The target is a transposase from Bacilli, possibly just one domain of it.

Target sequence: MLNRNFEAKKPNQKWFTDISYLNYGKGQKAYISAIIDRYDLSIVAYKVSKRNDLKLVMDTLRLALQNNDVSNTVIHSDRGFQYTSKHYKKYLDTNNVKISMS

Starting nanobody, numbered sequentially along the chain: QVQLVESGGGLVQPGGSLRLSCAASRSLSSFILMGWYRQAPGKERESVASHLVGGRTYYADSVKGRFTISRDNAKNTVYLQMNSLKPEDTAVYYCTTTDLDTGVKSWGQGTQVTVSS

Predicted structure:
């Protein structure tokens, strides 16, 4: 049994999620919810909205889970109000995705 | 079509430092993600660092604490500051972007970094 099994990383084991914003000239702002795969530091899914709300985060999650095998996935976020909501937790629990927060 | 031009590679002693630059032909705000990948001879290409348009950064475990990704929006340039370089950091380093609107990924031609005594 190889004690180095942890060095063979796979996609969809650990995801980072975060919300950021950007200015679309002429005084407009948009919010971006993104999920990043720790394996290759690439985008798993993202969504853009004029509103920084739970719907933005939930839509991003749904897109990510539609397109990926999440049977062994942990998703990590900060403690933003979207990530501490009951809807967020219930959705991830239903899909057997573990939650990590910092 | 975005053009990405890397520079700043070279030969350096173990423990040394280099700063890579990636000049983009468009505003950096037009990319959801900017990043650096590397490929050593005979190895698969691997991610090094990523920078979200909003400012959040991510690093491979092998470079965390030694490498810093940053950007200068006025110059449309992404940087990789590489400190405490090791022989295993020897690779061709590629700048990459992902278009915010289309999701299309673009790559530079690469710059060689060689860490050798």
């Amino acid at each position: 049994m190889l004690n180095r099994n942890f060095e063979a990383k796979k996609p969809n084991q650990k995801w980072f999620t975060d919300i950021s914003y950007l200015n679309y000239g002429k005084g407009q702002k948009a919010y971006i919810s993104a999920i990043i795969d720790r394996y290759d530091l690439s985008i798993v899914a993202y969504k853009v909205s004029k509103r920084n709300d739970l719907k933005l985060v939930m839509d991003t999650l749904r897109l990510a889970l539609q397109n990926n095998d999440v049977s062994n996935t942990v998703i990590h976020s900060d403690r933003g109000f979207q990530y501490t909501s009951k809807h967020y937790k219930k959705y991830l629990d239903t899909n057997n995705v573990k939650i990590s927060m910092s | 079509q975005v053009q990405l031009v890397e520079s700043g590679g070279g030969l350096v002693q173990p423990g040394g430092s280099l700063r890579l630059s990636c000049a983009a032909s468009r505003s950096l705000s037009s990319f959801i993600l900017m990043g650096w990948y590397r490929q050593a001879p005979g190895k698969e290409r691997e991610s090094v660092a990523s920078h979200l348009v909003g400012g959040r950064t991510y690093y491979a475990d092998s470079v965390k604490g030694r490498f810093t990704i940053s950007r200068d929006n006025a110059k449309n340039t992404v940087y990789l500051q590489m400190n405490s370089l090791k022989p295993e950091d020897t690779a061709v380093y590629y700048c990459t972007t992902t278009d915010l609107d289309t999701g299309v990924k673009s790559w530079g031609q690469g710059t060689q970094v060689t860490v050798s005594s």

All structures and binding effects described here were computed, and however reasonable they look, none was measured.

The first mutant changed the nanobody's tyrosine 58 to methionine in CDR2 and leucine 100 to alanine in CDR3. It was a much poorer predicted binder than the starting design, which remained the baseline. Tyr58 had packed against the target's Phe16 and Ile36; methionine kept both and reached Leu41, while Ala100 preserved a backbone hydrogen bond to the target's Tyr46. Nearby, the binder's Arg56 gained contact with Phe16, but its Leu52 lost the target's Ala34. A flexible chain may fill this hydrophobic patch less well than a ring, though either edit could have been responsible.

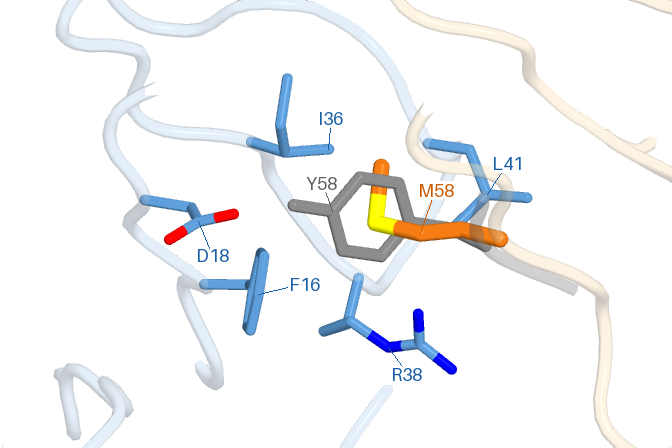
Tyrosine 58 to methionine, with the old side chain gray, the new one orange, and target residues including Phe16, Ile36 and Leu41 blue. Each close-up shows one of several predicted models, with close polar atoms joined by dashes; some don't hold up in repeat predictions, and the text doesn't count them.

Tyrosine 58 to aspartate, paired with aspartate 101 to glutamate in CDR3, gave a poorer predicted binder and was dropped. Asp58 still met the target's Phe16 but not Ile36, and position 101 only grazed its Tyr46 either way. The binder's Ser50 lost a hydrogen bond to the target's Leu41 backbone, although Arg56 and Tyr59 picked up the target's Phe16 and Arg38, respectively. A short, charged side chain probably suited the hydrophobic patch badly, but the edits were not separated.

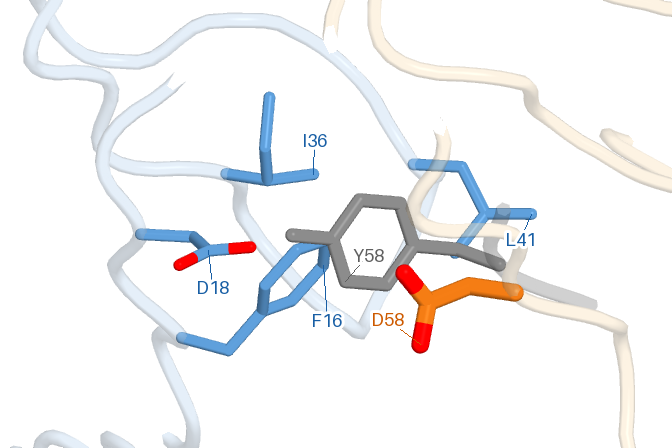
Tyrosine 58 to aspartate, near the target's Phe16, Ile36 and Leu41.

With isoleucine 32 to valine in CDR1, predicted binding was essentially unchanged, and the baseline stood. The smaller side chain gave up the target's own Ile32 while still packing against its Ile43 and Tyr46. The extra carbon of isoleucine therefore seemed dispensable.

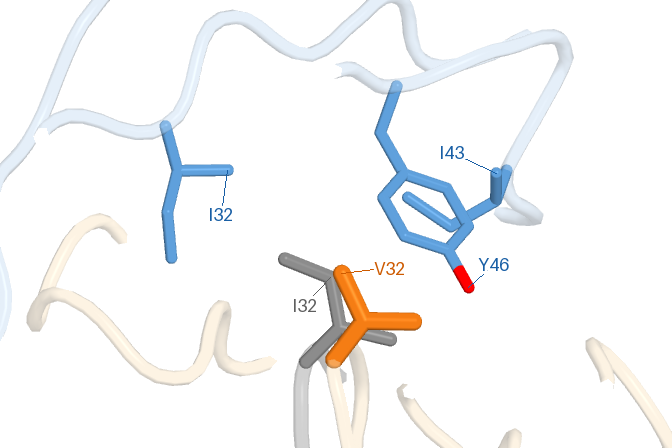
Isoleucine 32 to valine, with the target's Ile32, Ile43 and Tyr46.

Combining isoleucine 32 to aspartate with tyrosine 58 to asparagine produced a far poorer predicted binder, which was discarded. No reliable bound arrangement emerged, so there were no new contacts to read. Both original residues had rested on hydrophobic target side chains, where burying polar groups would likely cost hydration with little in return.

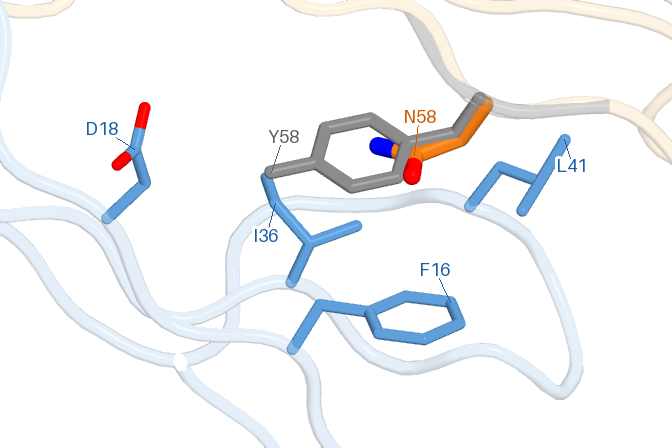
Tyrosine 58 to asparagine, laid onto the earlier design's pose beside the target's Phe16, Ile36 and Leu41.

Arginine 56 to tryptophan, in CDR2, also made a much poorer predicted binder and was not kept. Arg56 had formed a salt bridge with the target's Asp18, and the mutant could not be docked with confidence. Tryptophan is bulky and uncharged, so this single edit suggested that the acidic site favored a flexible, positive partner.

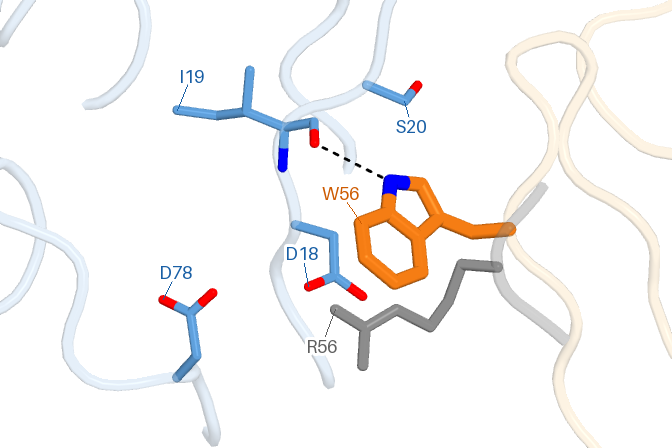
Arginine 56 to tryptophan, near the target's Asp18, Ser20 and Asp78.

Serine 29 to leucine, in CDR1, yielded a better predicted binder and became the baseline. Serine had made no consistent contact, whereas leucine packed against the target's Leu22. The gain plausibly came from bringing two nonpolar side chains together without sacrificing an existing interaction.

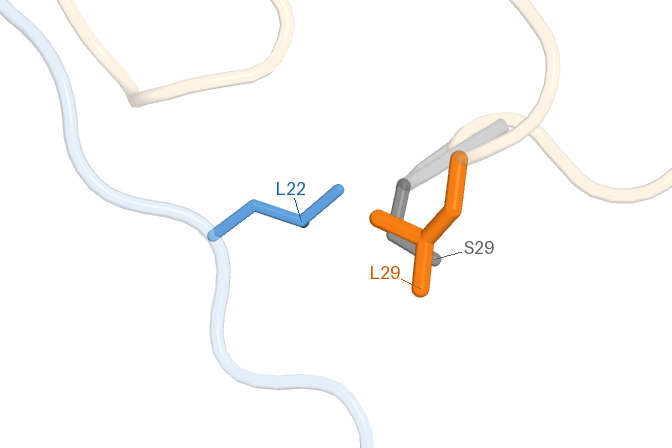
Serine 29 to leucine, beside the target's Leu22.

Changing aspartate 99 to asparagine in CDR3 left a predicted binder of about equal standing, so Asp99 stayed. Both residues made a backbone hydrogen bond to the target's Tyr46. Such a bond needs no side-chain charge, which may explain why a neutral residue of similar shape served equally well.

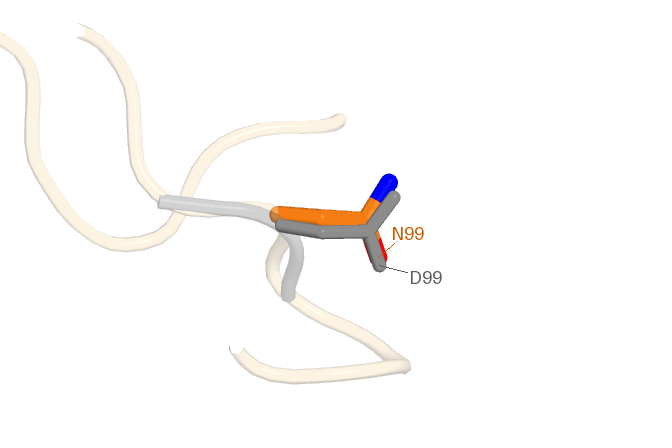
Aspartate 99 to asparagine, with no target residue close enough to draw.

The next mutant carried two CDR2 edits, serine 50 to histidine and glycine 54 to asparagine. It was a far poorer predicted binder, and neither edit was retained. Ser50 had hydrogen-bonded to the backbone of the target's Leu41, and Gly54 had lain lightly against its Ser20 and Tyr21. The mutant had no trustworthy placement on the target. Enlarging either small residue could have crowded the interface.

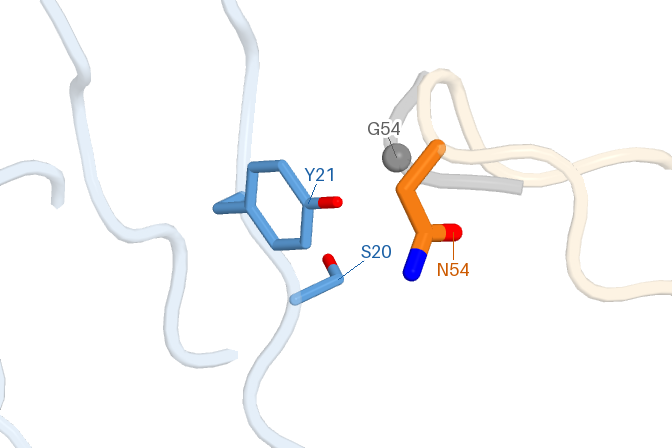
Glycine 54 to asparagine, next to the target's Ser20 and Tyr21.

Tyrosine 59 to arginine, in CDR2, was neither a better nor a poorer predicted binder to any clear degree, and the baseline held. Tyrosine had skimmed the target's Arg38 and Leu41, and arginine skimmed only Leu41. Unlike its neighbor Tyr58, this residue appeared peripheral enough to accept quite different chemistry.

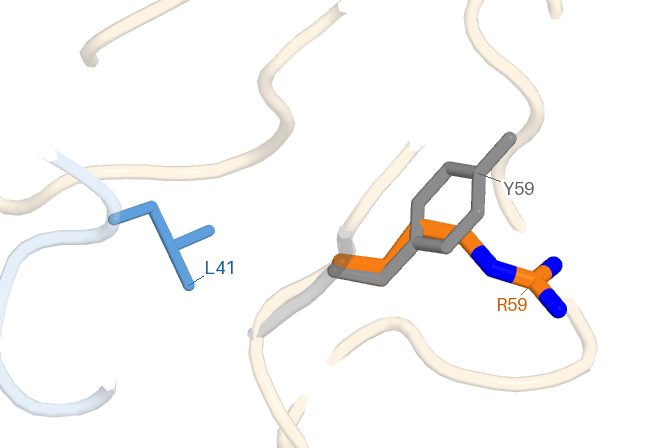
Tyrosine 59 to arginine, near the target's Leu41.

Isoleucine 32 to valine returned alongside aspartate 101 to alanine. The result was a better predicted binder, and both edits joined Leu29 in the baseline. Val32 again kept the target's Ile43 and Tyr46 while losing its Ile32, and Ala101 brushed Tyr46 just as aspartate had. Since valine alone had been neutral earlier, alanine was the likelier contributor, perhaps by removing an unpaired charge at the interface rim. It was never tested alone, however, and no new contact accounted for the gain.

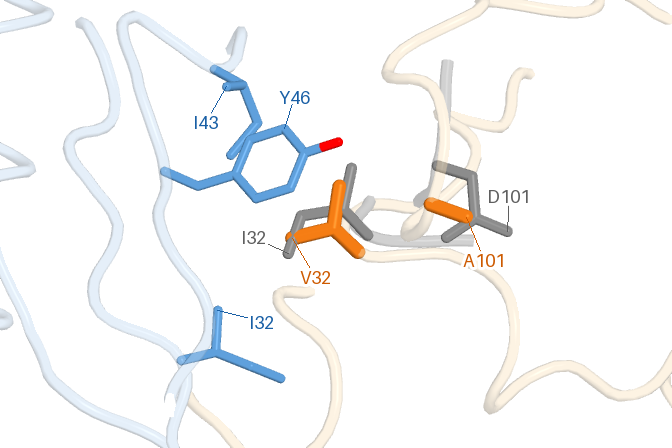
Isoleucine 32 to valine and aspartate 101 to alanine, with the target's Ile32, Ile43 and Tyr46.

A poorer predicted binder came from lysine 105 to arginine in CDR3, so lysine was kept. Both side chains carry a positive charge, and both made only glancing contact with the target's Ser42. The contacts did not explain the decline.

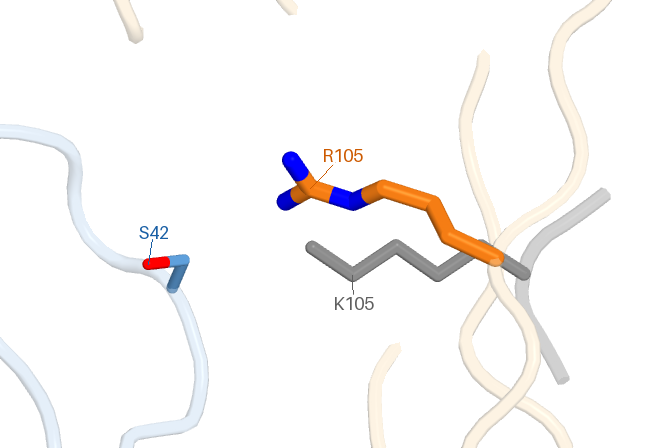
Lysine 105 to arginine, beside the target's Ser42.

Two CDR1 edits, valine 32 to isoleucine and leucine 33 to valine, made a much poorer predicted binder and were set aside. Position 32 held the target's Tyr46 but lost Ile43, while position 33 held Ile43 but lost Ser42. The binder's framework Tyr37 also lost its hydrogen bond to the target's Asp40 backbone. Isoleucine had been acceptable at 32 before, so suspicion fell on the shorter, beta-branched Val33, though the pairing left this unproven.

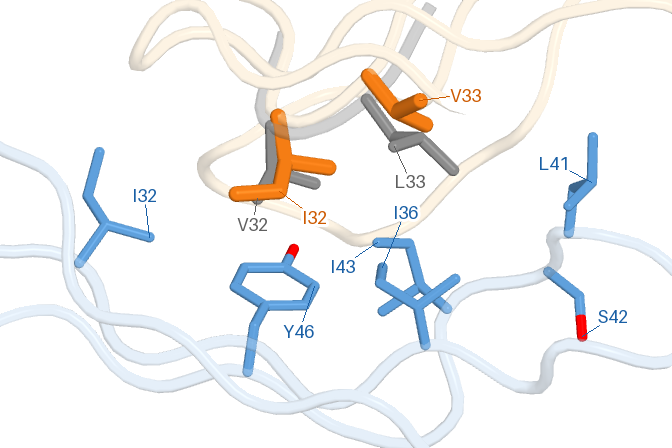
Valine 32 to isoleucine and leucine 33 to valine, with the target's Ser42, Ile43 and Tyr46.

Tyrosine 58 to isoleucine, on its own, was a far poorer predicted binder than the baseline and went no further. Tyrosine by now packed against the target's Phe16, Ile36 and Leu41, and isoleucine reached the same residues, although the binder's Leu33 lost the target's Ser42. Hydrophobic contact alone was apparently insufficient, and the shape of the flat ring may have mattered.

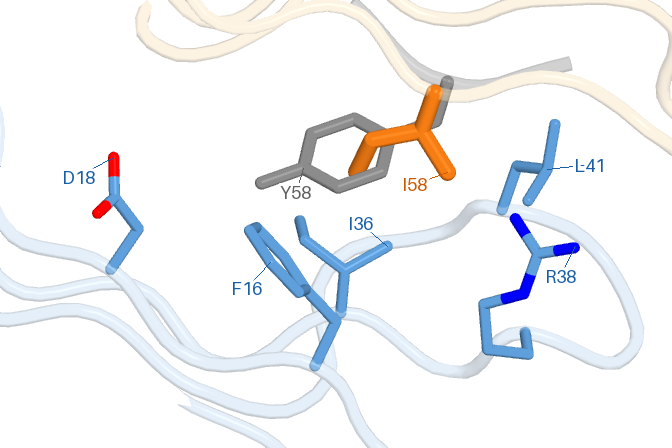
Tyrosine 58 to isoleucine, among the target's Phe16, Ile36 and Leu41.

Valine 53 to methionine in CDR2 came with glycine 103 to valine in CDR3. This mutant was a much poorer predicted binder, leaving the baseline in place. Met53 packed against the target's Leu22 and Ile32, but valine's backbone hydrogen bond to the target's Ser20 was gone. The binder's backbone bonds to the target's Tyr46 also vanished, at both 103 and Asp99. Glycine allows backbone angles that valine resists, so CDR3 may have been reshaped, although both loops lost bonds and either edit could have done the damage.

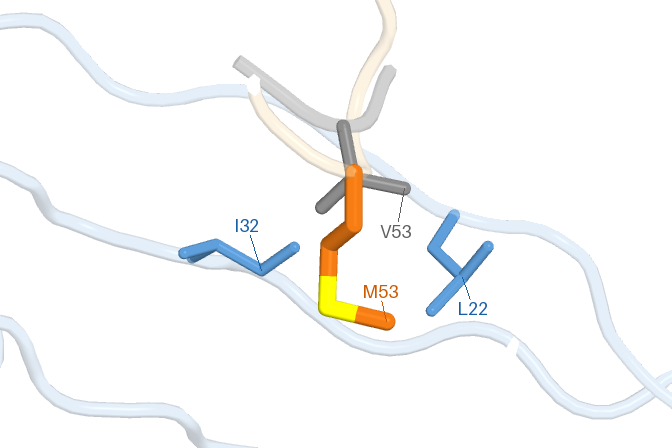
Valine 53 to methionine, with the target's Leu22 and Ile32.

Tyrosine 58 to alanine gave a far poorer predicted binder, and tyrosine stayed. Alanine lost the target's Phe16 and Ile36 and scarcely reached Leu41. The binder's Arg56 moved into contact with Phe16, evidently without making up the loss. Together with the isoleucine mutant, this pointed to a specific preference for tyrosine's broad side chain.

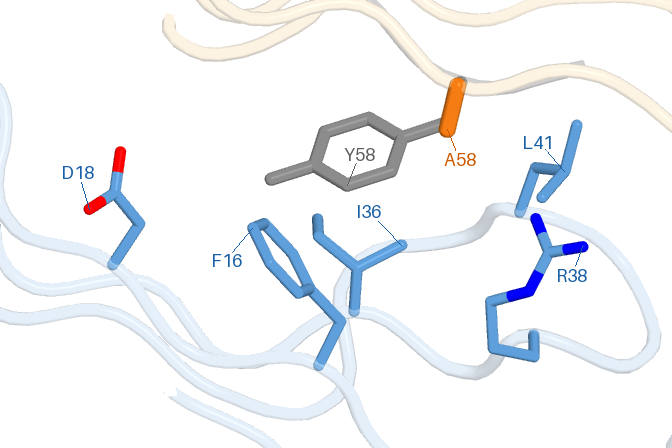
Tyrosine 58 to alanine, facing the target's Phe16, Ile36 and Leu41.

Threonine 57 to serine, in CDR2, was a better predicted binder and was carried into the baseline. Neither residue touched the target consistently, so the contacts offered no explanation. Removing a methyl group between the binder's Arg56 and Tyr58 might have helped those residues settle, but that was conjecture.

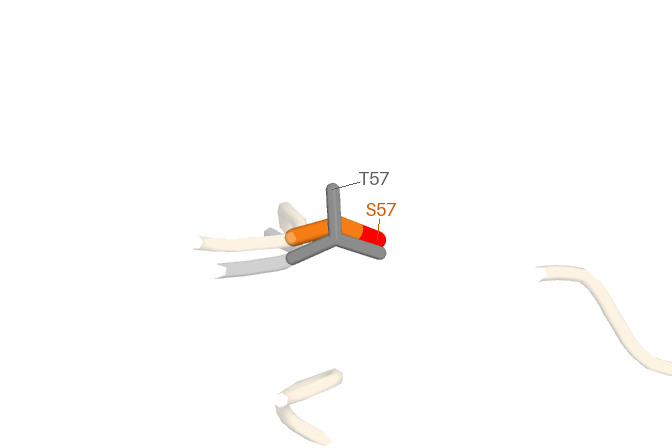
Threonine 57 to serine, with no target residue within drawing range.

With glycine 54 to tyrosine, the nanobody became a much poorer predicted binder, and the edit was rejected. Where glycine had just touched the target's Ser20 and Tyr21, the ring packed against Tyr21 and Leu22, and the binder's Leu52 gained the target's Ile36. However, Leu52 lost its packing on Ser20, Val53 lost its backbone bond to Ser20, and the binder's Leu100 lost its packing on the target's Tyr46. The added bulk seemed to displace the loop, trading a close fit for less useful contacts.

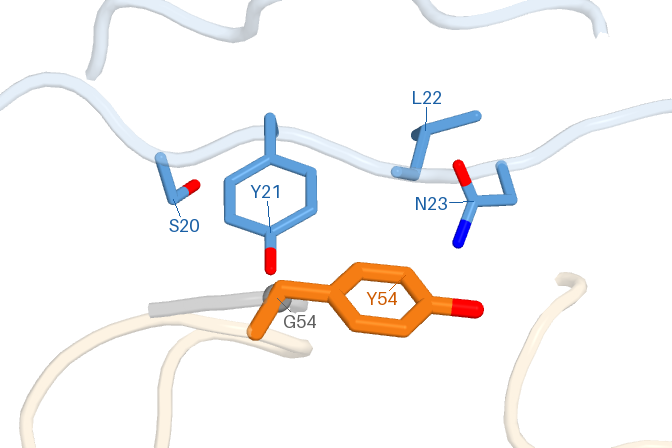
Glycine 54 to tyrosine, beside the target's Ser20, Tyr21 and Leu22.

Lysine 105 to asparagine made a comparable predicted binder, and the baseline was unchanged. The faint contact with the target's Ser42 disappeared at no apparent cost. Positive charge thus seemed unnecessary here, and the earlier decline with arginine may have been specific to that larger side chain.

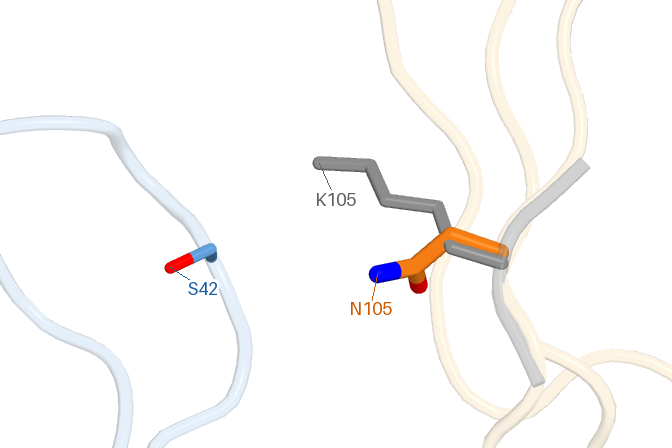
Lysine 105 to asparagine, near the target's Ser42.

Glycine 55 to aspartate in CDR2, together with alanine 101 to isoleucine, resulted in a far poorer predicted binder that was not adopted. Asp55 lost glycine's light contact with the target's Ser20, while Ile101 still only grazed its Tyr46. The binder's Leu52 and Val53 both lost their hold on Ser20, and its Tyr37 lost the bond to the target's Asp40. The losses around Ser20 suggested a disturbed CDR2 turn, but a contribution from isoleucine could not be excluded.

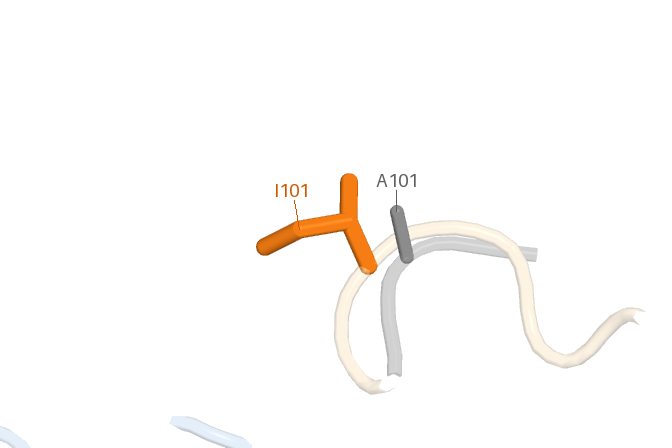
Alanine 101 to isoleucine, with no target residue near enough to show.

The best design overall carried serine 29 to leucine, isoleucine 32 to valine, threonine 57 to serine and aspartate 101 to alanine. It was a far better predicted binder than the start, with a confidently modelled interface.

Final sequence: QVQLVESGGGLVQPGGSLRLSCAASRSLLSFVLMGWYRQAPGKERESVASHLVGGRSYYADSVKGRFTISRDNAKNTVYLQMNSLKPEDTAVYYCTTTDLATGVKSWGQGTQVTVSS

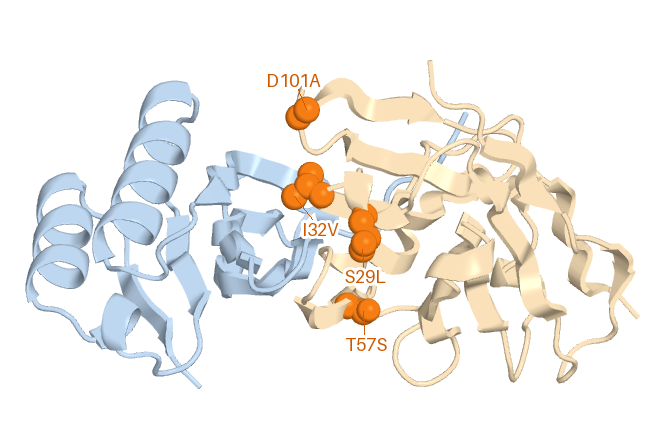
The whole final complex, with the target pale blue, the binder pale orange, and side chains that differ from the start as orange spheres.

For this target, the predictions favored tyrosine at binder position 58, covering the target's Phe16, Ile36 and Leu41, and arginine at 56, pairing with its Asp18 and Asp78. They favored valine or isoleucine at 32 and leucine at 33 against the target's surface of Ser42, Ile43 and Tyr46. Leucine helped at 29, although its contact with the target's Leu22 was not a steady feature of the final model. Small residues suited 57 and probably 101.

The modelled interface also relied on bonds involving the backbone: the binder's Tyr37 and Ser47 to the target's Asp40, Ser50 to Leu41, Val53 to Ser20, and Asp99, Leu100 and Gly103 to Tyr46. The binder's Leu52 packed against the target's Ser20 and Ala34, and its Asp61 paired with the target's Arg38.

The predictions argued against replacing Tyr58, losing the charge of Arg56, placing arginine at 105 or adding bulk at Gly54. With less certainty, because those edits came in pairs, they discouraged charge at 32, shortening Leu33, and enlarging Ser50, Val53, Gly55 or Gly103. New hydrophobic contact was favored only where the existing backbone bonds survived it.